# Predicted mutation effects in an antibody Fv against a DUF1508 protein

The target, a DUF1508 domain-containing protein from Nocardiaceae: MDTATRVDTIRVYRDSLGEWRWTRRAPAGPTIAESPSGWADEATCRAAARIANPDTNYRIETARD

The starting Fv: VH: QVQLVQSGAEVKKPGASVKVSCKASGYTFTSSAINWVRQAPGQGLEWMGDISPKYGLAQYDKKFQGRVTMTRDTSISTAYMELSRLRSDDTAVYYCARNFGSYRGKDYKNVWGQGTTVTVSS VL: DIQMTQSPSFLSASVGDRVTITCRASQGIFSSLAWYQQKPEKAPKRLIYAASKLDSGVPSRFSGSGSGTEFTLTISSLQPEDFATYYCQQSLAAPFTFGQGTKLEIK

Modelled complex:
């Protein structure tokens, strides 16, 4: 496994109903935080995720098909 | 139909704890966060915290951190809020509510429980 | 924390009037804003979500507008059943704070 991923990952994705949501996962562990709701667009969701996770010890990536 | 039904009124003394339940029906319980909001007599609405439905993760307003615990039991579609070390100014109606902040409200209905009155008196 | 300030805190109006209630956020919240109506002894009911979208079953005389930091709820022709307290709430970041409320009385 790439050790460069020792920070958490915030995954931004669209749910099955089309709302943008995020989850935060530890490098080798479980989901440790998640959005309580969804947003209309990716930019708003990313902003919400950064506010909810002020420690910045993570990377944010968008799930793609 | 989507419904949230809360446990009945409680009378408590200062220093005690209270645990309020919120039973959900009419939707997939794990699809929406359950929020807890209280309202002291004659006062406005105060967000206390929420519990994520899928992973059981809770977050709290800092003023309640250390006194509040929010949990859920997915097998009976029920969320719980427990507030400890009660004070007289914790006297309020406590509500559970579903789905704050969705941009697609028709698919994520906002629903509130009927409220639970908690009275803290000596 | 994001603070939400409503104005006015108290409003008295007549049936048929156009009523406007404003809500200001202490920082930009995009359109992550909802409006609620609460009648005495009852749980709140959401009227508007996403700043301007009408919730299911809500009469069309209610409308919302705004983005960023300034938002309004408008009742175009006030009805007797609109006597209530109205709250705005931001949903961008926890704590998901409410405005202090606007009590609307019908004359």
């Amino acid at each position: 496994m790439d050790t460069a991923t020792r920070v958490d990952t915030i995954r931004v994705y669209r749910d099955s109903l089309g709302e943008w949501r995020w989850t935060r996962r530890a490098p080798a562990g479980p989901t440790i935080a998640e959005s309580p709701s969804g947003w209309a667009d990716e930019a708003t969701c990313r902003a919400a995720a950064r506010i909810a996770n002020p420690d910045t010890n993570y990377r944010i990536e968008t799930a793609r098909d | 139909q989507v419904q949230l039904v809360q446990s009945g009124a409680e009378v408590k003394k200062p220093g005690a704890s209270v645990k309020v339940s919120c039973k959900a029906s009419g939707y997939t319980f794990t699809s929406s966060a359950i929020n807890w909001v209280r309202q002291a007599p004659g006062q406005g609405l105060e967000w206390m915290g929420d519990i994520s439905p899928k992973y059981g993760l809770a977050q709290y307003d800092k003023k309640f951190q250390g006194r509040v615990t929010m949990t859920r039991d997915t097998s009976i579609s029920t969320a719980y809020m427990e507030l400890s070390r009660l004070r007289s100014d914790d006297t309020a109606v406590y509500y559970c509510a579903r789905n704050f902040g969705s941009y697609r409200g028709k698919d994520y209905k906002n629903v509130w429980g009927q409220g639970t009155t908690v009275t803290v008196s000596s | 924390d994001i603070q939400m300030t409503q104005s006015p805190s108290f409003l008295s109006a007549s049936v048929g009037d156009r009523v406007t209630i404003t809500c200001r956020a202490s920082q930009g919240i995009f359109s992550s804003l909802a409006w609620y109506q609460q009648k005495p002894e009852k749980a709140p009911k959401r009227l508007i979500y996403a700043a301007s979208k009408l919730d299911s079953g809500v009469p069309s005389r209610f409308s919302g507008s705004g983005s960023g930091t300034e938002f309004t709820l408008t009742i175009s022709s006030l009805q007797p059943e609109d006597f209530a307290t109205y709250y705005c709430q931001q949903s961008l970041a926890a704590p998901f704070t409410f405005g202090q409320g606007t009590k609307l009385e019908i004359k």

The site spans target strand and loop residues from D15 to T23 and T31 to A40, plus a helical face of T44, A47, A48, I51 and A52. Binder residues are labelled heavy or light and numbered sequentially along each chain. All structures and effects here are computational predictions, with no confirmation by experiment. Each variant is compared with the working design, the best one so far.

## 1. Heavy R104

What does R to G at heavy position 104, in CDR-H3, do?

Result: Predicted binding is about unchanged, and arginine stays. Glycine gives up hydrogen bonds to target E19 and the L17 backbone, along with packing on E19, and light F30 loses target T44. The contacts do not explain why this costs so little.

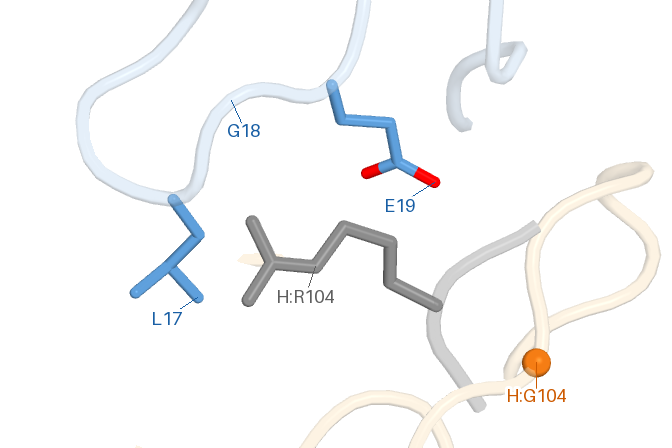
R to G at heavy position 104, with the old side chain in gray, the new residue in orange and target L17, G18 and E19 in blue. The close-ups each come from a single predicted structure, whose polar contacts are dashed; only those that persist from model to model count as bonds in the text.

## 2. Light L92

How does L to I at light position 92, in CDR-L3, fare?

Result: The mutation is computed to be favorable and enters the working design. Both residues rest against target A48 and I51, but neighboring light A93 now also reaches target A52. Isoleucine branches closer to the backbone, which may fit this nonpolar helical face better.

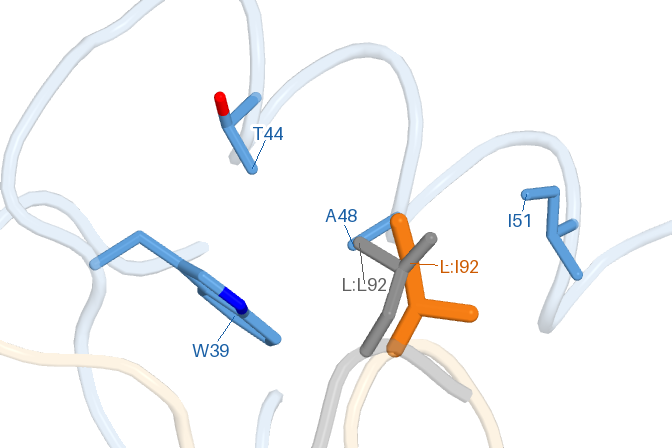
L to I at light position 92, with target W39, T44, A48 and I51.

## 3. Light F96

What follows from F to L at light position 96, in CDR-L3?

Result: Predicted binding is improved, and leucine is kept. Packing against target P36 persists. Light S91 gains a backbone hydrogen bond to target S37, and heavy Y103 recovers one to target E19 that the starting design had. The smaller side chain may let nearby loops settle closer.

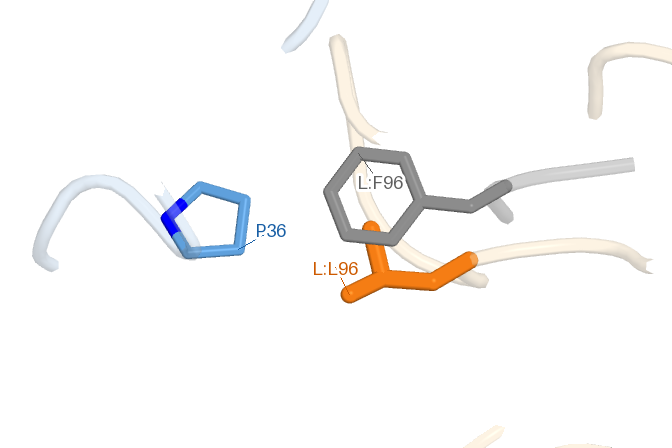
F to L at light position 96, beside target P36.

## 4. Light A93

What is the effect of A to T at light position 93, in CDR-L3?

Result: This variant is far less likely to bind, by the model, so alanine stays. Alanine meets target I51 and A52, whereas threonine keeps only I51, and light I92 loses its own contact with target I51. A branched, polar side chain probably fits poorly so near the helix.

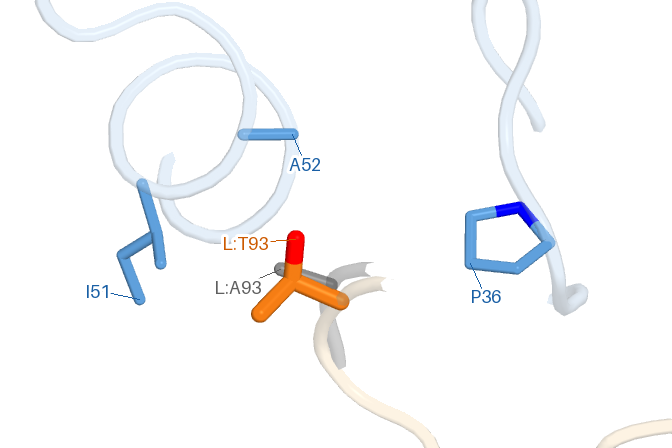
A to T at light position 93, with target P36, I51 and A52.

## 5. Heavy S52

What happens with S to F at heavy position 52, in CDR-H2?

Result: Predicted binding is greatly reduced, and serine remains. Serine hydrogen bonds to target E34, while the variant cannot be placed reliably on the target. Losing the hydroxyl, adding a bulky ring, or both could be responsible.

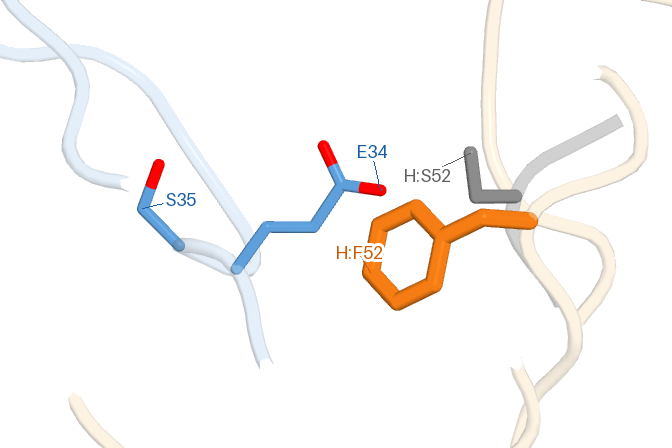
S to F at heavy position 52, near target E34 and S35.

## 6. Light I92

With light L96 now present, what does I to L at light position 92 do?

Result: The reversal is computed to be unfavorable, so isoleucine is retained. Leucine still contacts target A48 and I51, and heavy L57 even gains target T31. These contacts do not account for the decline, but both comparisons at this position favor isoleucine.

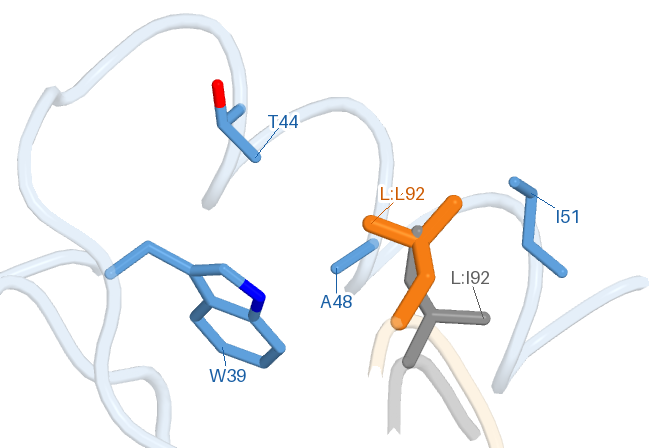
I to L at light position 92, with target W39, T44, A48 and I51.

## 7. Light F30

How does F to H at light position 30, in CDR-L1, compare?

Result: By the model, binding becomes much less likely, and phenylalanine stays. Its ring lies against target T44 and A47, whereas histidine yields no dependable arrangement of the complex. This patch seems to prefer the larger, more hydrophobic ring.

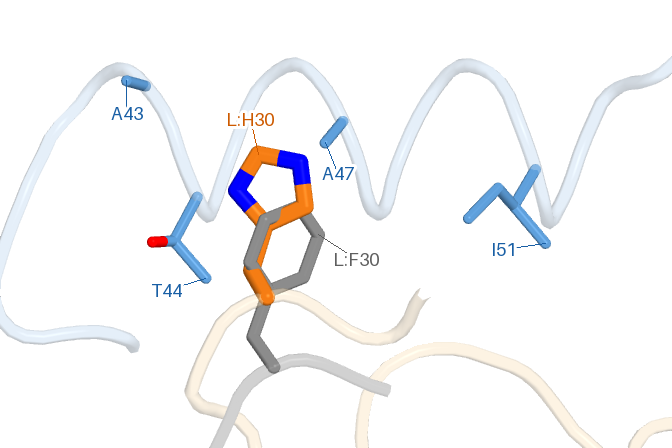
F to H at light position 30, with target A43, T44, A47 and I51.

## 8. Light A94

What comes of A to R at light position 94, in CDR-L3?

Result: Predicted binding is improved, and arginine joins the working design. Alanine only grazes target P36. Arginine packs against it and hydrogen bonds to the target E34 backbone, while light F30 gains target I51. A long side chain with a hydrogen-bonding tip apparently puts an underused position to work.

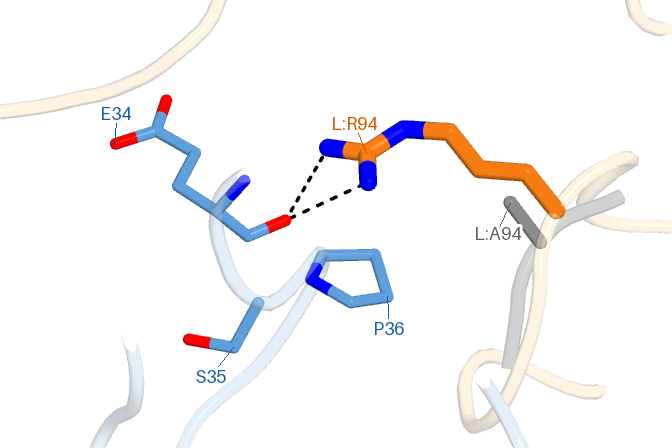
A to R at light position 94, with target E34, S35 and P36.

## 9. Heavy Y103

What does Y to W at heavy position 103, in CDR-H3, do?

Result: The mutation is computed to be roughly neutral, so tyrosine remains. The backbone hydrogen bond to target E19 survives, and packing shifts from target G38 and W39 to E19, W39 and A40. Either aromatic ring appears able to cover this surface.

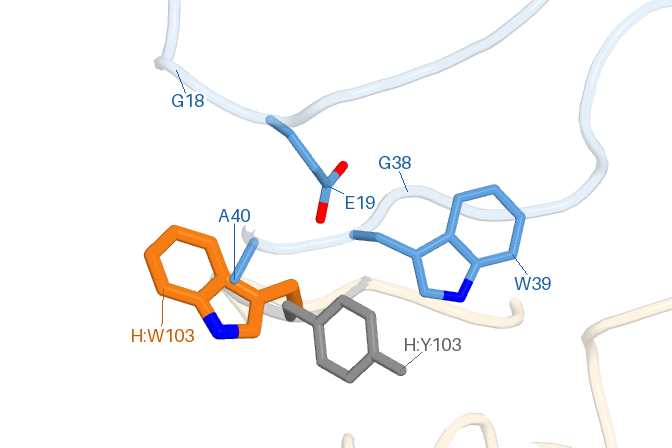
Y to W at heavy position 103, with target E19, G38, W39 and A40.

## 10. Heavy Y55

How does Y to H at heavy position 55, in CDR-H2, fare?

Result: Predicted binding is essentially unchanged, and the working design stands. Tyrosine lies against target T31 and E34, while histidine only brushes E34. Heavy L57 picks up contact with target E34, which may compensate.

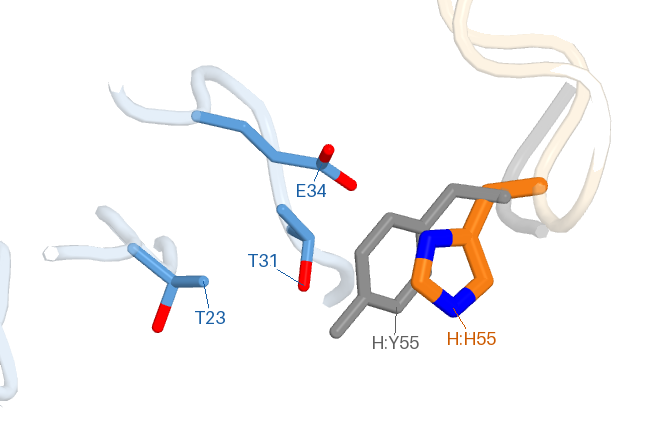
Y to H at heavy position 55, with target T23, T31 and E34.

## 11. Light I92

What is the effect of I to R at light position 92?

Result: It is computed to be strongly unfavorable, and isoleucine stays. Isoleucine sits against target A48 and I51, but with arginine the Fv's placement becomes uncertain. A long, charged side chain is probably hard to accommodate on that nonpolar surface.

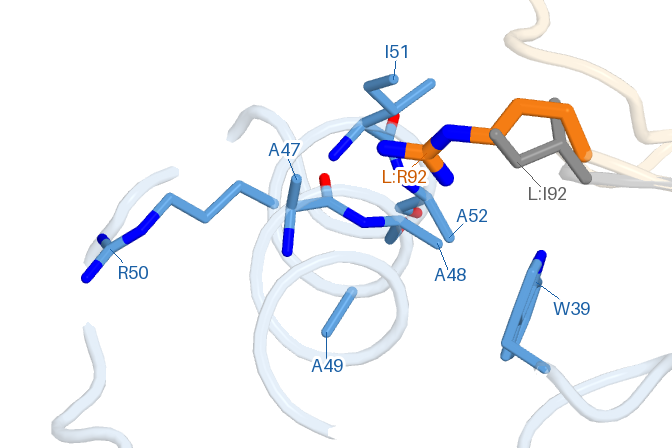
I to R at light position 92, overlaid on the earlier design's pose, with target W39 and A47 through A52.

## 12. Heavy D107

What happens with D to Y at heavy position 107, in CDR-H3?

Result: The variant is about as likely to bind, by the model, and is not adopted. Both residues merely skim target L17, suggesting a peripheral position where charge and size matter little.

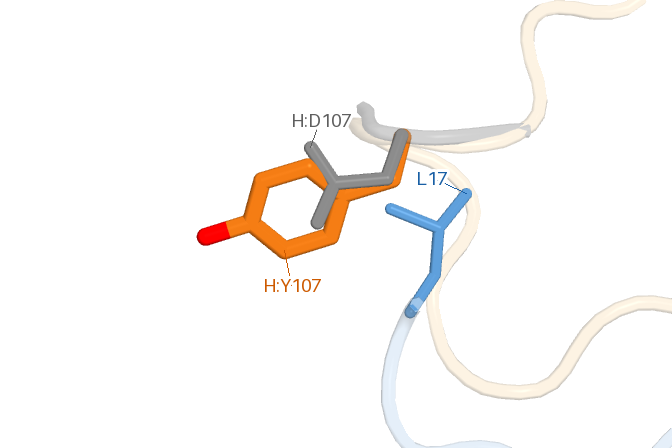
D to Y at heavy position 107, near target L17.

## 13. Heavy Y55

What follows from Y to F at heavy position 55?

Result: Predicted binding hardly moves, and tyrosine is retained. Packing against target T31 and E34 dwindles to a faint touch on E34, and heavy R104 stops packing against target E19. Together with the histidine variant, this suggests that tyrosine's packing contributes little.

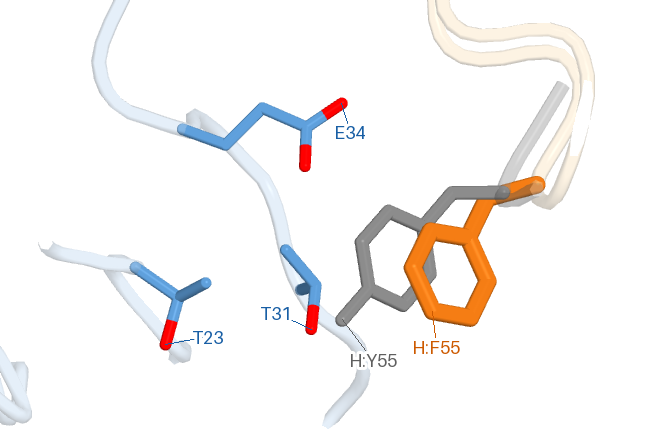
Y to F at heavy position 55, with target T23, T31 and E34.

## 14. Heavy S102

How does S to Y at heavy position 102, in CDR-H3, compare?

Result: Predicted binding is reduced, so serine stays. Tyrosine trades the hydrogen bond to target E19 for a backbone one to target S37. Heavy Y103 loses its backbone bond to target E19 and its packing on W39, and light S91 loses its bond to target S37. The large ring may displace its neighbors.

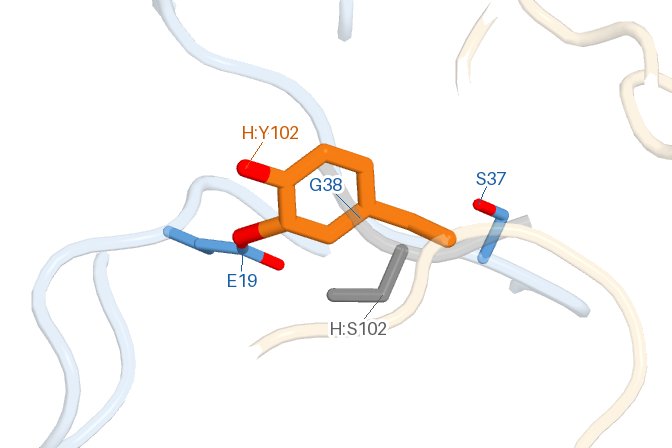
S to Y at heavy position 102, with target E19, S37 and G38.

## 15. Light A93

What does A to P at light position 93 do?

Result: The model makes this variant far less likely to bind, and alanine remains. Alanine contacts target A52, whereas proline leaves the binding mode unresolved. Proline may distort the loop backbone or, as threonine might, crowd the helix.

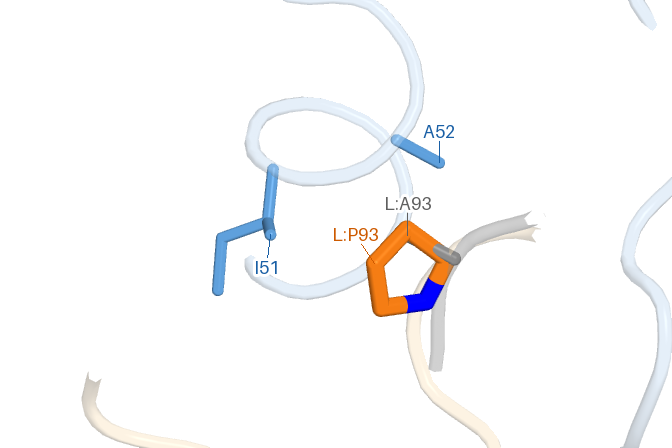
A to P at light position 93, with target I51 and A52.

## 16. Light R94

What comes of R to S at light position 94?

Result: Predicted binding is sharply reduced, and arginine is kept. Serine loses the hydrogen bond to the target E34 backbone and scarcely reaches target P36. Like alanine, it seems too short to span the gap.

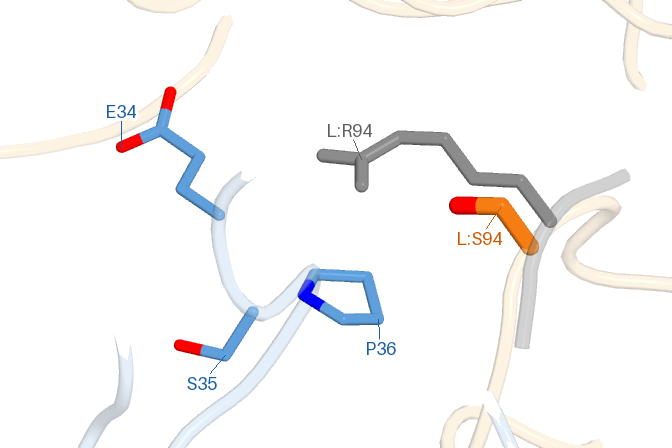
R to S at light position 94, with target E34, S35 and P36.

## The final design

The best design overall: VH: QVQLVQSGAEVKKPGASVKVSCKASGYTFTSSAINWVRQAPGQGLEWMGDISPKYGLAQYDKKFQGRVTMTRDTSISTAYMELSRLRSDDTAVYYCARNFGSYRGKDYKNVWGQGTTVTVSS VL: DIQMTQSPSFLSASVGDRVTITCRASQGIFSSLAWYQQKPEKAPKRLIYAASKLDSGVPSRFSGSGSGTEFTLTISSLQPEDFATYYCQQSIARPLTFGQGTKLEIK

It carries L to I at position 92, A to R at position 94 and F to L at position 96, all in light CDR-L3. Predicted binding is greatly improved over the start, though the modelled interface is only moderately confident.

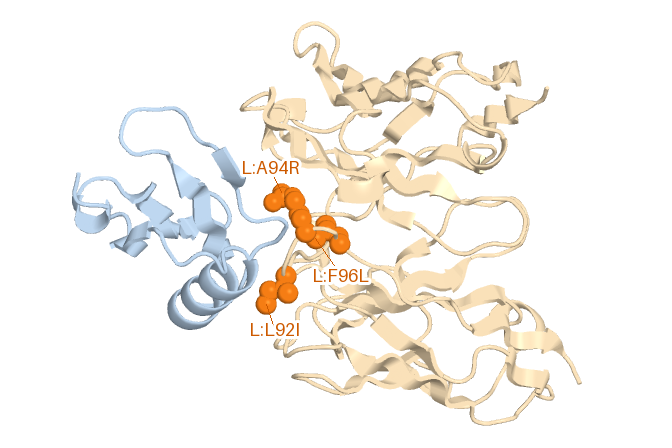
The final complex, with the target pale blue, the binder pale orange and the side chains that differ from the start as orange spheres.

## What the predictions favor

Against the target helix, the predictions favor closely fitted nonpolar side chains: phenylalanine at light 30, isoleucine at light 92 and a small alanine at light 93. Around target P36, they favor leucine over phenylalanine at light 96, and an arginine at light 94 that reaches the target E34 backbone.

Small hydrogen-bond donors appear to suit the target's glutamates, with heavy S52 facing E34 and heavy S102 facing E19. Heavy positions 55, 103, 104 and 107 tolerate the mutations tried, without a predicted gain.

The predictions argue against bulky rings at heavy 52 and 102, histidine at light 30, arginine at light 92, threonine or proline at light 93, and short side chains at light 94.